# Designing a minibinder against an inorganic diphosphatase

A tryptophan on one of the target's helices marks this binding site, with a pair of phenylalanines nearby and a polar loop to one side. The target is an inorganic diphosphatase from the Bacteroidota/Chlorobiota group, possibly a single domain of it, and the binder is a 66-residue miniprotein.

Target sequence: MAKSFTGMLPTAYSPAFLKLFARSLHWEAWEQLIRQNGWTIDRPYRSRHPLFPEIIYPIDYGYINGTRSSDGEPVDLFVGRGHRGLVGAILTIDRRRGKREVKFLYNCTAEEVYLVNGFINFDRRLLEGFLVLRYPMSSLWSDSG

Starting binder: DEVTHILMRQLFIRIIRELVKMGDIEQARIILNDYLEDFPGKGPDNWNDDDSLDRQFRELYEELLQ

All structures and outcomes here come from computation and interface scoring, with no experimental measurement.

At the start, the binder's first helix lies across that tryptophan, Trp30, and the target's Phe17 and Phe21, while its second helix reaches target Arg100. Each candidate is made from, and compared with, the best design so far: the parent sequence. Substitutions always refer to the binder.

## E37N

Problem: What happens when Glu37, in the second helix, becomes asparagine?

Solution: Predicted affinity is essentially unchanged, and the parent sequence stays. Glu37 only grazes target Met1, and Asn37 finds no lasting partner. Binder Thr4 and His5 lose some contacts with the target's Thr67–Ser69 loop, at no evident cost.

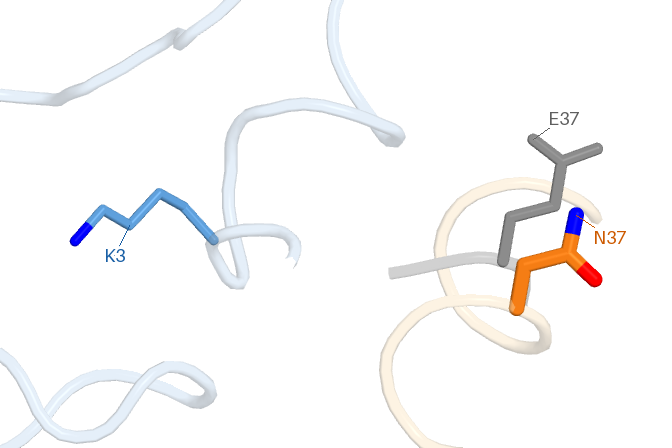
E37N near target Lys3, with the old side chain gray, the new one orange and the target blue. These views use one predicted model apiece and draw its polar contacts as dashes; only those that persist from model to model count as bonds in the text.

## R14F

Problem: How does phenylalanine fare in place of Arg14, in the first helix?

Solution: The candidate is far inferior by the score and is dropped. Arg14 rests against target Ser24 and His26, hydrogen bonding to the backbone of the former and to the latter. With Phe14, no reliable binding mode emerges. A rigid, nonpolar ring probably suits this polar spot poorly.

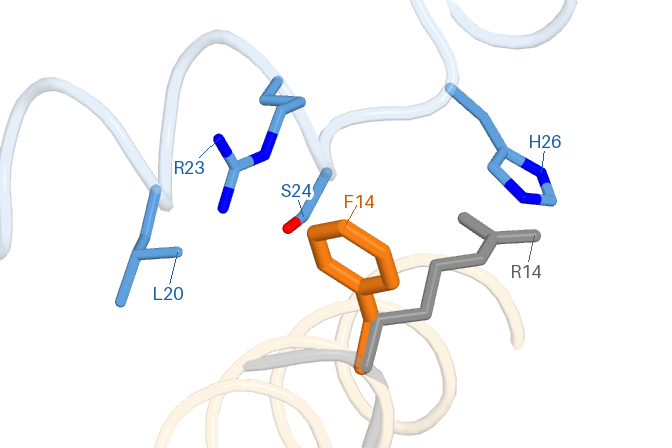
R14F overlaid on the earlier pose, with target Leu20, Arg23, Ser24 and His26.

## L7R

Problem: What does arginine do in place of Leu7, in the first helix?

Solution: Predicted affinity decreases sharply, so Leu7 stays. The leucine nestles against target His26, Ala29 and Trp30, whereas the arginine candidate cannot be placed with confidence. The likely cause is a long, charged side chain forced onto a largely hydrophobic surface.

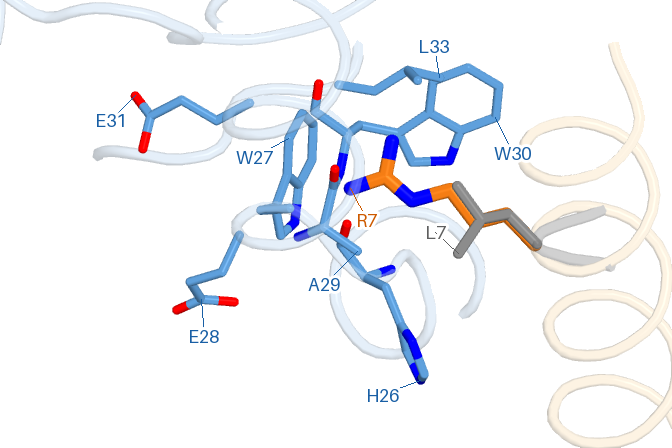
L7R overlaid on the earlier pose, with target residues including His26, Ala29 and Trp30.

## I15S/I31L

Problem: What follows from changing an isoleucine in each helix, one to serine and one to leucine?

Solution: This candidate is predicted to bind much more weakly and is set aside. Ile15 covers target Phe17 and Phe21, and Ile31 also touches Phe17. After the change, the pose is uncertain. Small, polar serine could leave the aromatic rings uncovered, but the two substitutions cannot be judged separately here.

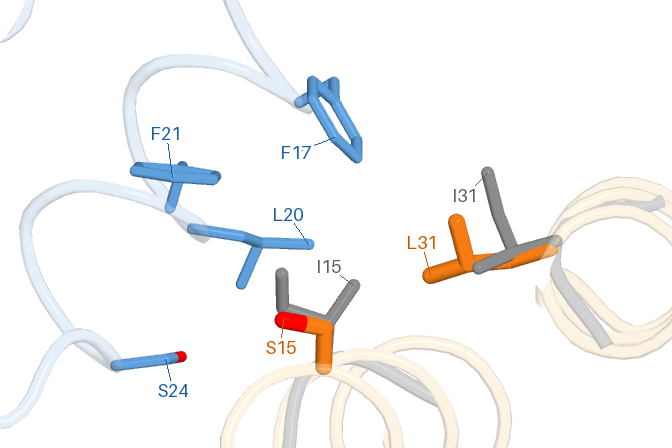
I15S/I31L overlaid on the earlier pose, with target Phe17, Leu20, Phe21 and Ser24.

## R14K

Problem: How does lysine compare with Arg14?

Solution: Predicted affinity increases, and R14K enters the parent sequence. Lys14 still leans on target Ser24 but lacks arginine's hydrogen bonds and its contact with His26, so the contacts do not explain the gain. Since lysine is favored and phenylalanine is not, a flexible, positive side chain may matter more than any particular bond.

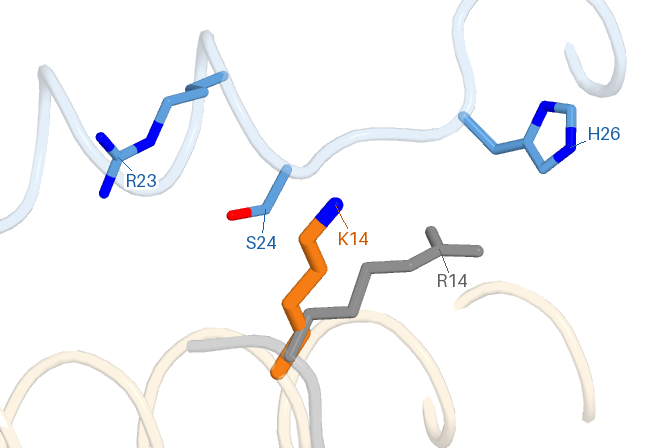
R14K with target Arg23, Ser24 and His26.

## E37D

Problem: What is the effect of shortening Glu37 to aspartate?

Solution: The score hardly moves, and Glu37 is retained. Neither acid holds a stable contact with the target, which may be why length matters little. A new contact between binder Asp1 and target Thr67 brings no clear benefit.

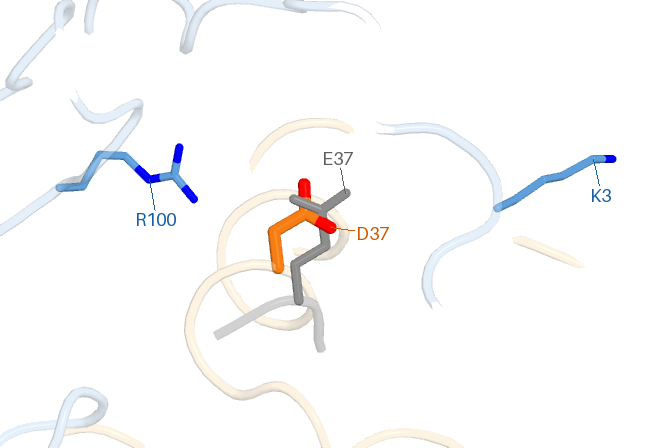
E37D with target Lys3 and Arg100.

## E37H

Problem: And what about histidine at position 37?

Solution: The candidate is level with the parent sequence, which is kept. Unlike the glutamate, His37 reaches target Phe5, but this contact near the target's N-terminus appears to add little.

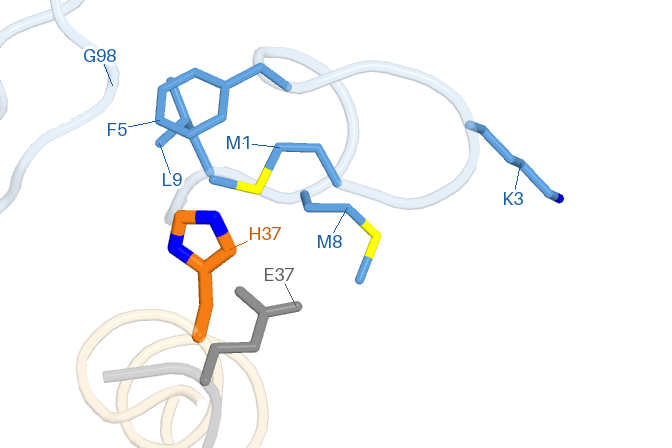
E37H with target residues including Phe5, Met8 and Leu9.

## L11Y

Problem: What happens when Leu11, in the first helix, becomes tyrosine?

Solution: Weaker binding is predicted, and the substitution is discarded. Leu11 fits among target Phe21, Ser24 and Leu25. With tyrosine, the binder adopts another pose, in which Tyr11 hydrogen bonds to target Ser14 and lies against Ala16 and Phe17. The larger ring presumably does not fit the space that leucine fills.

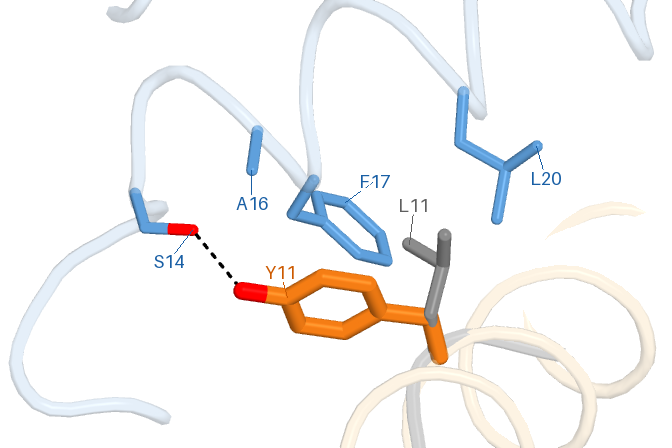
L11Y, with the old binder overlaid on the new pose, beside target Ser14, Ala16, Phe17 and Leu20.

## L19F

Problem: How does phenylalanine fare in place of Leu19, further along the same helix?

Solution: Predicted affinity increases greatly, and this candidate becomes the parent sequence. Leu19 touches only target Leu20, while Phe19 extends over Ala16 and Phe17 as well. The broad ring probably covers hydrophobic surface that leucine leaves open. The second helix also gains contacts: Glu37 forms a salt bridge with target Arg100, and the backbone of Asp38 hydrogen bonds to target Ser70.

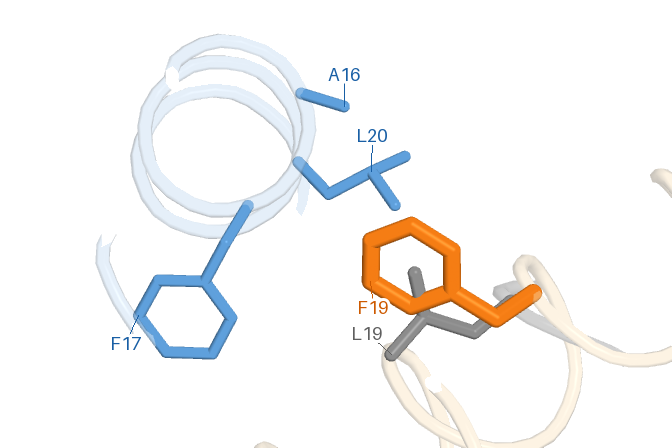
L19F with target Ala16, Phe17 and Leu20.

## D1Q

Problem: What does glutamine do in place of Asp1, at the binder's N-terminus?

Solution: It makes no real difference to the score and is not adopted. Asp1 lies against target Arg68, while Gln1 has no steady partner. That terminal contact seems dispensable.

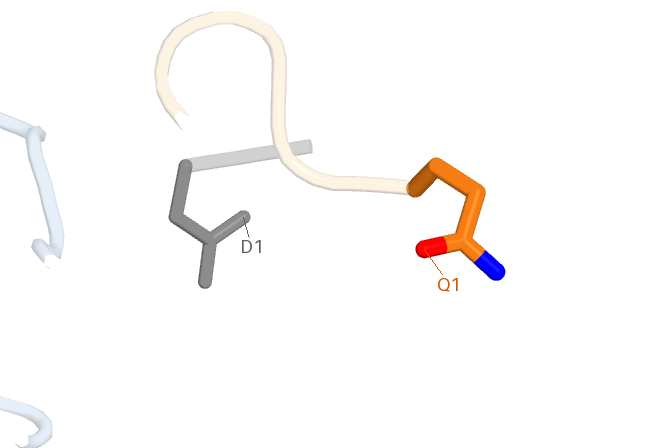
D1Q, with the old binder overlaid on the new pose and no target residue close enough to draw.

## T4I

Problem: What follows when Thr4, early in the first helix, becomes isoleucine?

Solution: The candidate is inferior by the score, so Thr4 remains. Threonine touches target Trp30, Thr67 and Val75 and hydrogen bonds to the Arg68 backbone. Ile4 contacts Trp30, Thr67 and Arg68 but loses Val75 and the bond, and binder His5 loses its bond to the target's Ser69 backbone.

Isoleucine has no hydroxyl, yet E37N loses the same bonds without penalty, so the added bulk or the missing Val75 contact may also contribute.

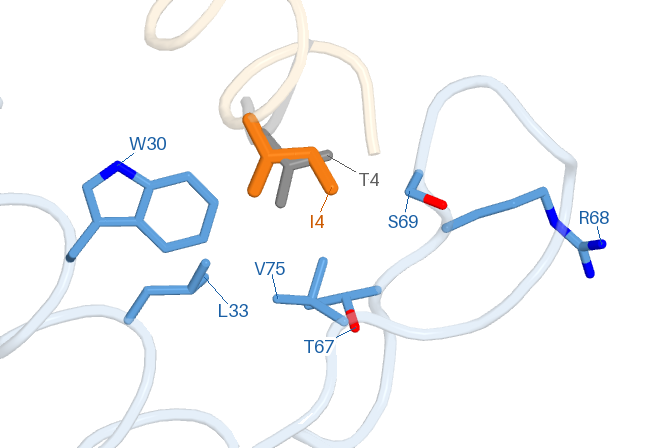
T4I with target residues including Trp30, Thr67, Arg68 and Val75.

## D1N

Problem: How does asparagine compare with Asp1?

Solution: Predicted affinity holds steady, and the parent sequence stands. Asn1 trades the contact with target Arg68 for a hydrogen bond to the Gly66 backbone. As with glutamine, removing the charge seems to matter little.

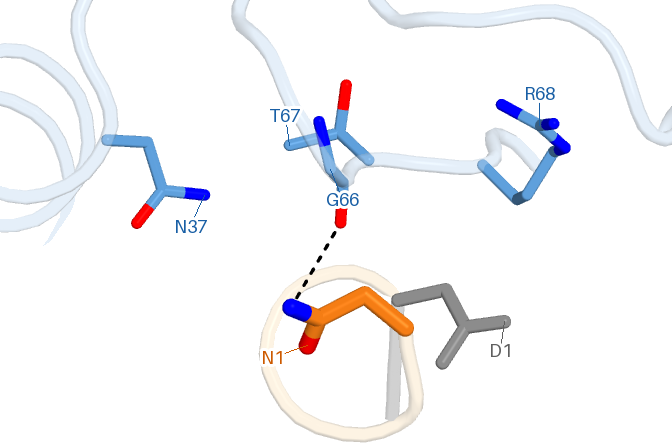
D1N with target Asn37, Gly66, Thr67 and Arg68.

## I15Q

Problem: What is the effect of glutamine in place of Ile15?

Solution: Much weaker binding is predicted, and Ile15 is kept. In the parent sequence it sits on target Phe17, Leu20 and Phe21. The candidate shifts to a different pose, where Gln15 touches Leu25 and Trp30 and hydrogen bonds to Trp30 and the backbones of Ser24 and His26. These bonds apparently cannot replace the hydrophobic packing, a reading that also fits I15S/I31L.

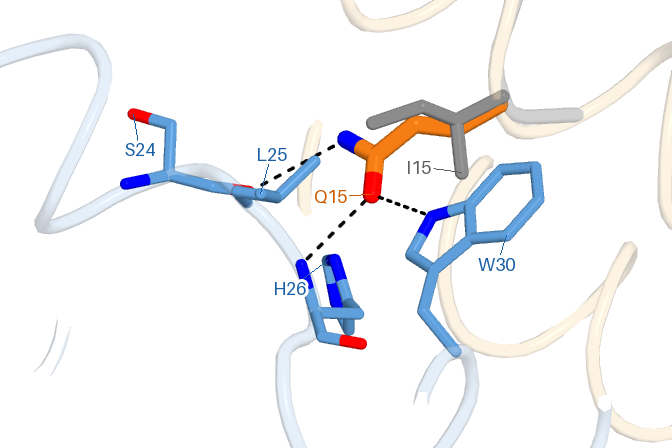
I15Q, with the old binder overlaid on the new pose, beside target Ser24, Leu25, His26 and Trp30.

## M8F/D34M

Problem: What happens with phenylalanine at position 8 in the first helix and methionine at position 34 in the second?

Solution: The pair is predicted to bind more tightly, and both substitutions join the parent sequence. Phe8 keeps the old methionine's contact with target Trp30 and adds Val102. Met34 gives up aspartate's salt bridge to target Arg100, but retains the packing and its own backbone hydrogen bond there while reaching Pro10 and Tyr13. Both extend nonpolar contact, and this candidate alone cannot divide the credit.

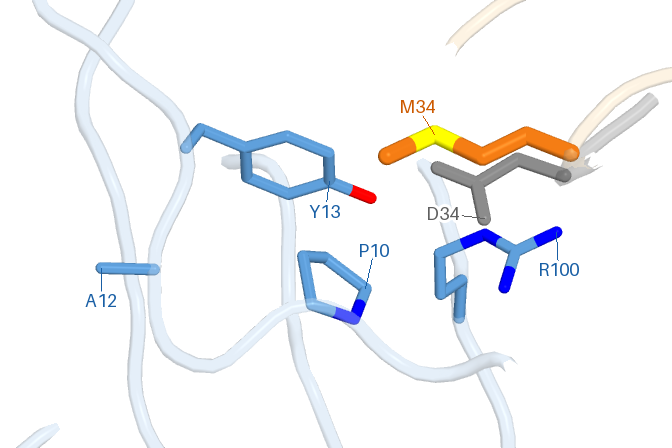
D34M with target Pro10, Ala12, Tyr13 and Arg100.

## Q27R

Problem: How does arginine fare in place of Gln27, in the second helix?

Solution: The score is about the same, so Gln27 stays. Glutamine merely brushes target Ser14, whereas Arg27 hydrogen bonds to the Thr11 backbone. Binder Ile30 and Met34 pick up target Ala12, but Met34 leaves Pro10 and Tyr13. The gains and losses may cancel.

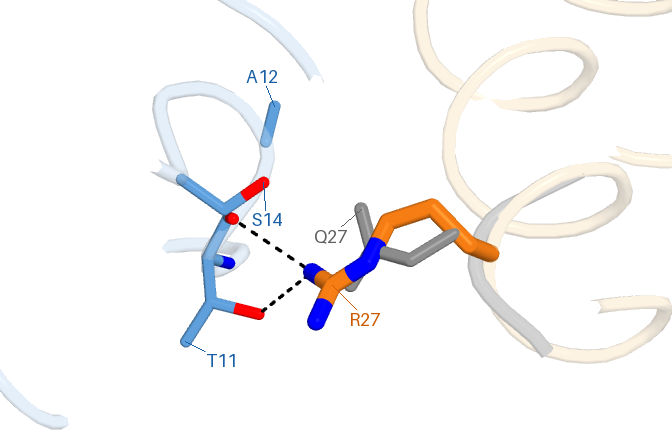
Q27R with target Thr11, Ala12 and Ser14.

## E37Q

Problem: What does glutamine do in place of Glu37?

Solution: Predicted affinity barely changes, and the substitution is left out. By now Glu37 rests on target Met8 and forms a salt bridge with Arg100. Gln37 only skims Gly7, Met8 and Arg100, and binder Met34 loses its backbone bond to Arg100. The salt bridge evidently contributes little, perhaps because water competes for the charges.

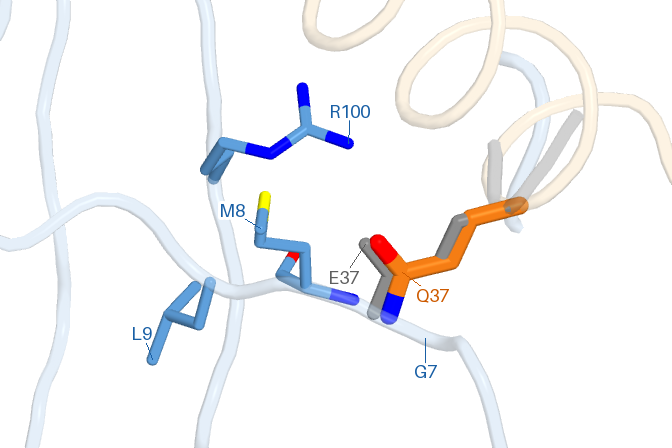
E37Q with target Gly7, Met8, Leu9 and Arg100.

## H5G/F19V

Problem: What follows from placing glycine at position 5 and valine at position 19, both in the first helix?

Solution: Predicted affinity decreases, and neither substitution is kept. His5 hydrogen bonds to the backbones of target Arg68 and Ser69 and lies against Ser69 and Ser70; Gly5 keeps none of this. Val19 scarcely reaches target Leu20, giving up the coverage of Ala16 and Phe17, and binder Thr4 loses target Val75. The decline agrees with the benefit of L19F, but either substitution could be responsible.

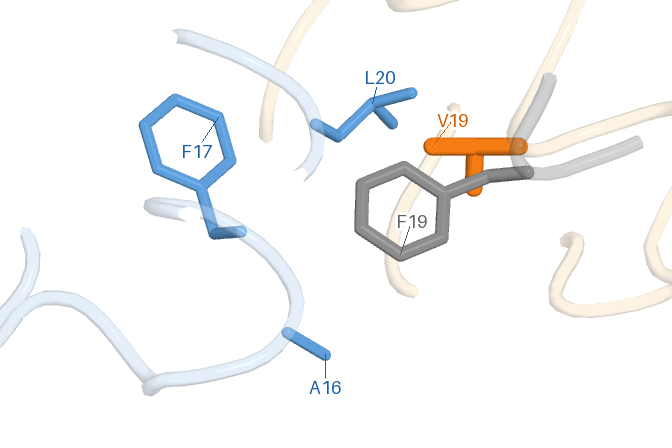
F19V with target Ala16, Phe17 and Leu20.

## F8M

Problem: What happens when Phe8 returns to methionine while Met34 remains?

Solution: The two sequences score about equally, and Phe8 is retained. Binder Met8 still touches target Trp30 but no longer Val102. Because the reversal costs so little, D34M probably accounts for most of the gain from M8F/D34M.

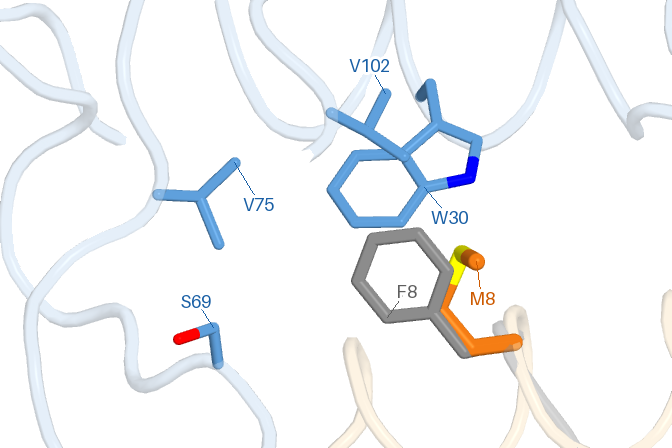
F8M with target Trp30, Ser69, Val75 and Val102.

## D38E

Problem: What is the effect of lengthening Asp38, in the second helix, to glutamate?

Solution: Predicted binding is much the same, and Asp38 stays. Glu38 keeps the backbone hydrogen bond to target Ser70 and adds side-chain bonding and packing there. It loses aspartate's salt bridge to target Arg100, and binder Met34 loses its backbone bond to that residue. The exchange appears roughly even.

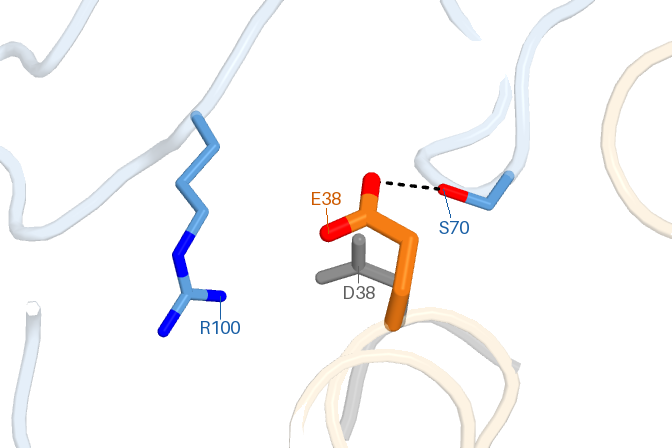
D38E with target Ser70 and Arg100.

## The resulting design

The best design carries M8F/R14K/L19F/D34M. It is far superior to the starting binder by the score, and its interface is predicted with confidence.

Final binder: DEVTHILFRQLFIKIIREFVKMGDIEQARIILNMYLEDFPGKGPDNWNDDDSLDRQFRELYEELLQ

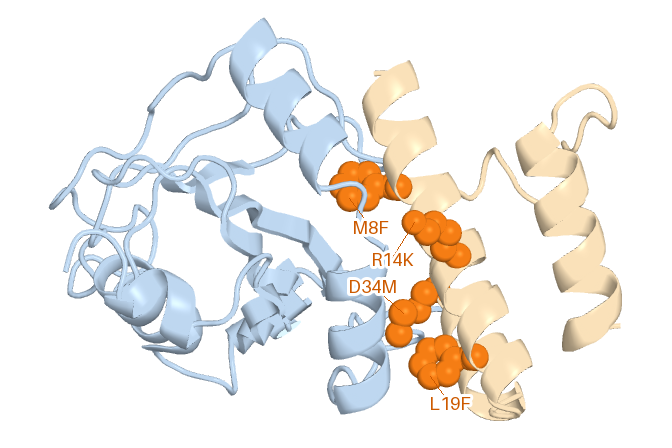
The final complex, with the target pale blue, the binder pale orange and the side chains that differ from the start as orange spheres.

## What this target wants from a binder

The predictions favor a hydrophobic stripe along the binder's first helix. Leu7 and either phenylalanine or methionine at position 8 cover target Trp30. Leu11 fits against Phe21 and Leu25, Ile15 against Phe17, Leu20 and Phe21, and an aromatic ring at position 19 spans Ala16, Phe17 and Leu20.

Around that stripe, the models prefer small, polar threonine at position 4 and lysine at position 14. His5 grips the target's Arg68–Ser70 loop, though it is never tested alone. On the second helix, methionine at position 34, reaching target Pro10 and Tyr13, appears preferable to an acid. Binder positions 1, 27, 37 and 38 tolerate the substitutions tried, and no single salt bridge to target Arg100 looks essential.

The predictions argue against a charge at position 7, a polar side chain at 15, extra bulk at 11, an aromatic ring at 14 and isoleucine at 4.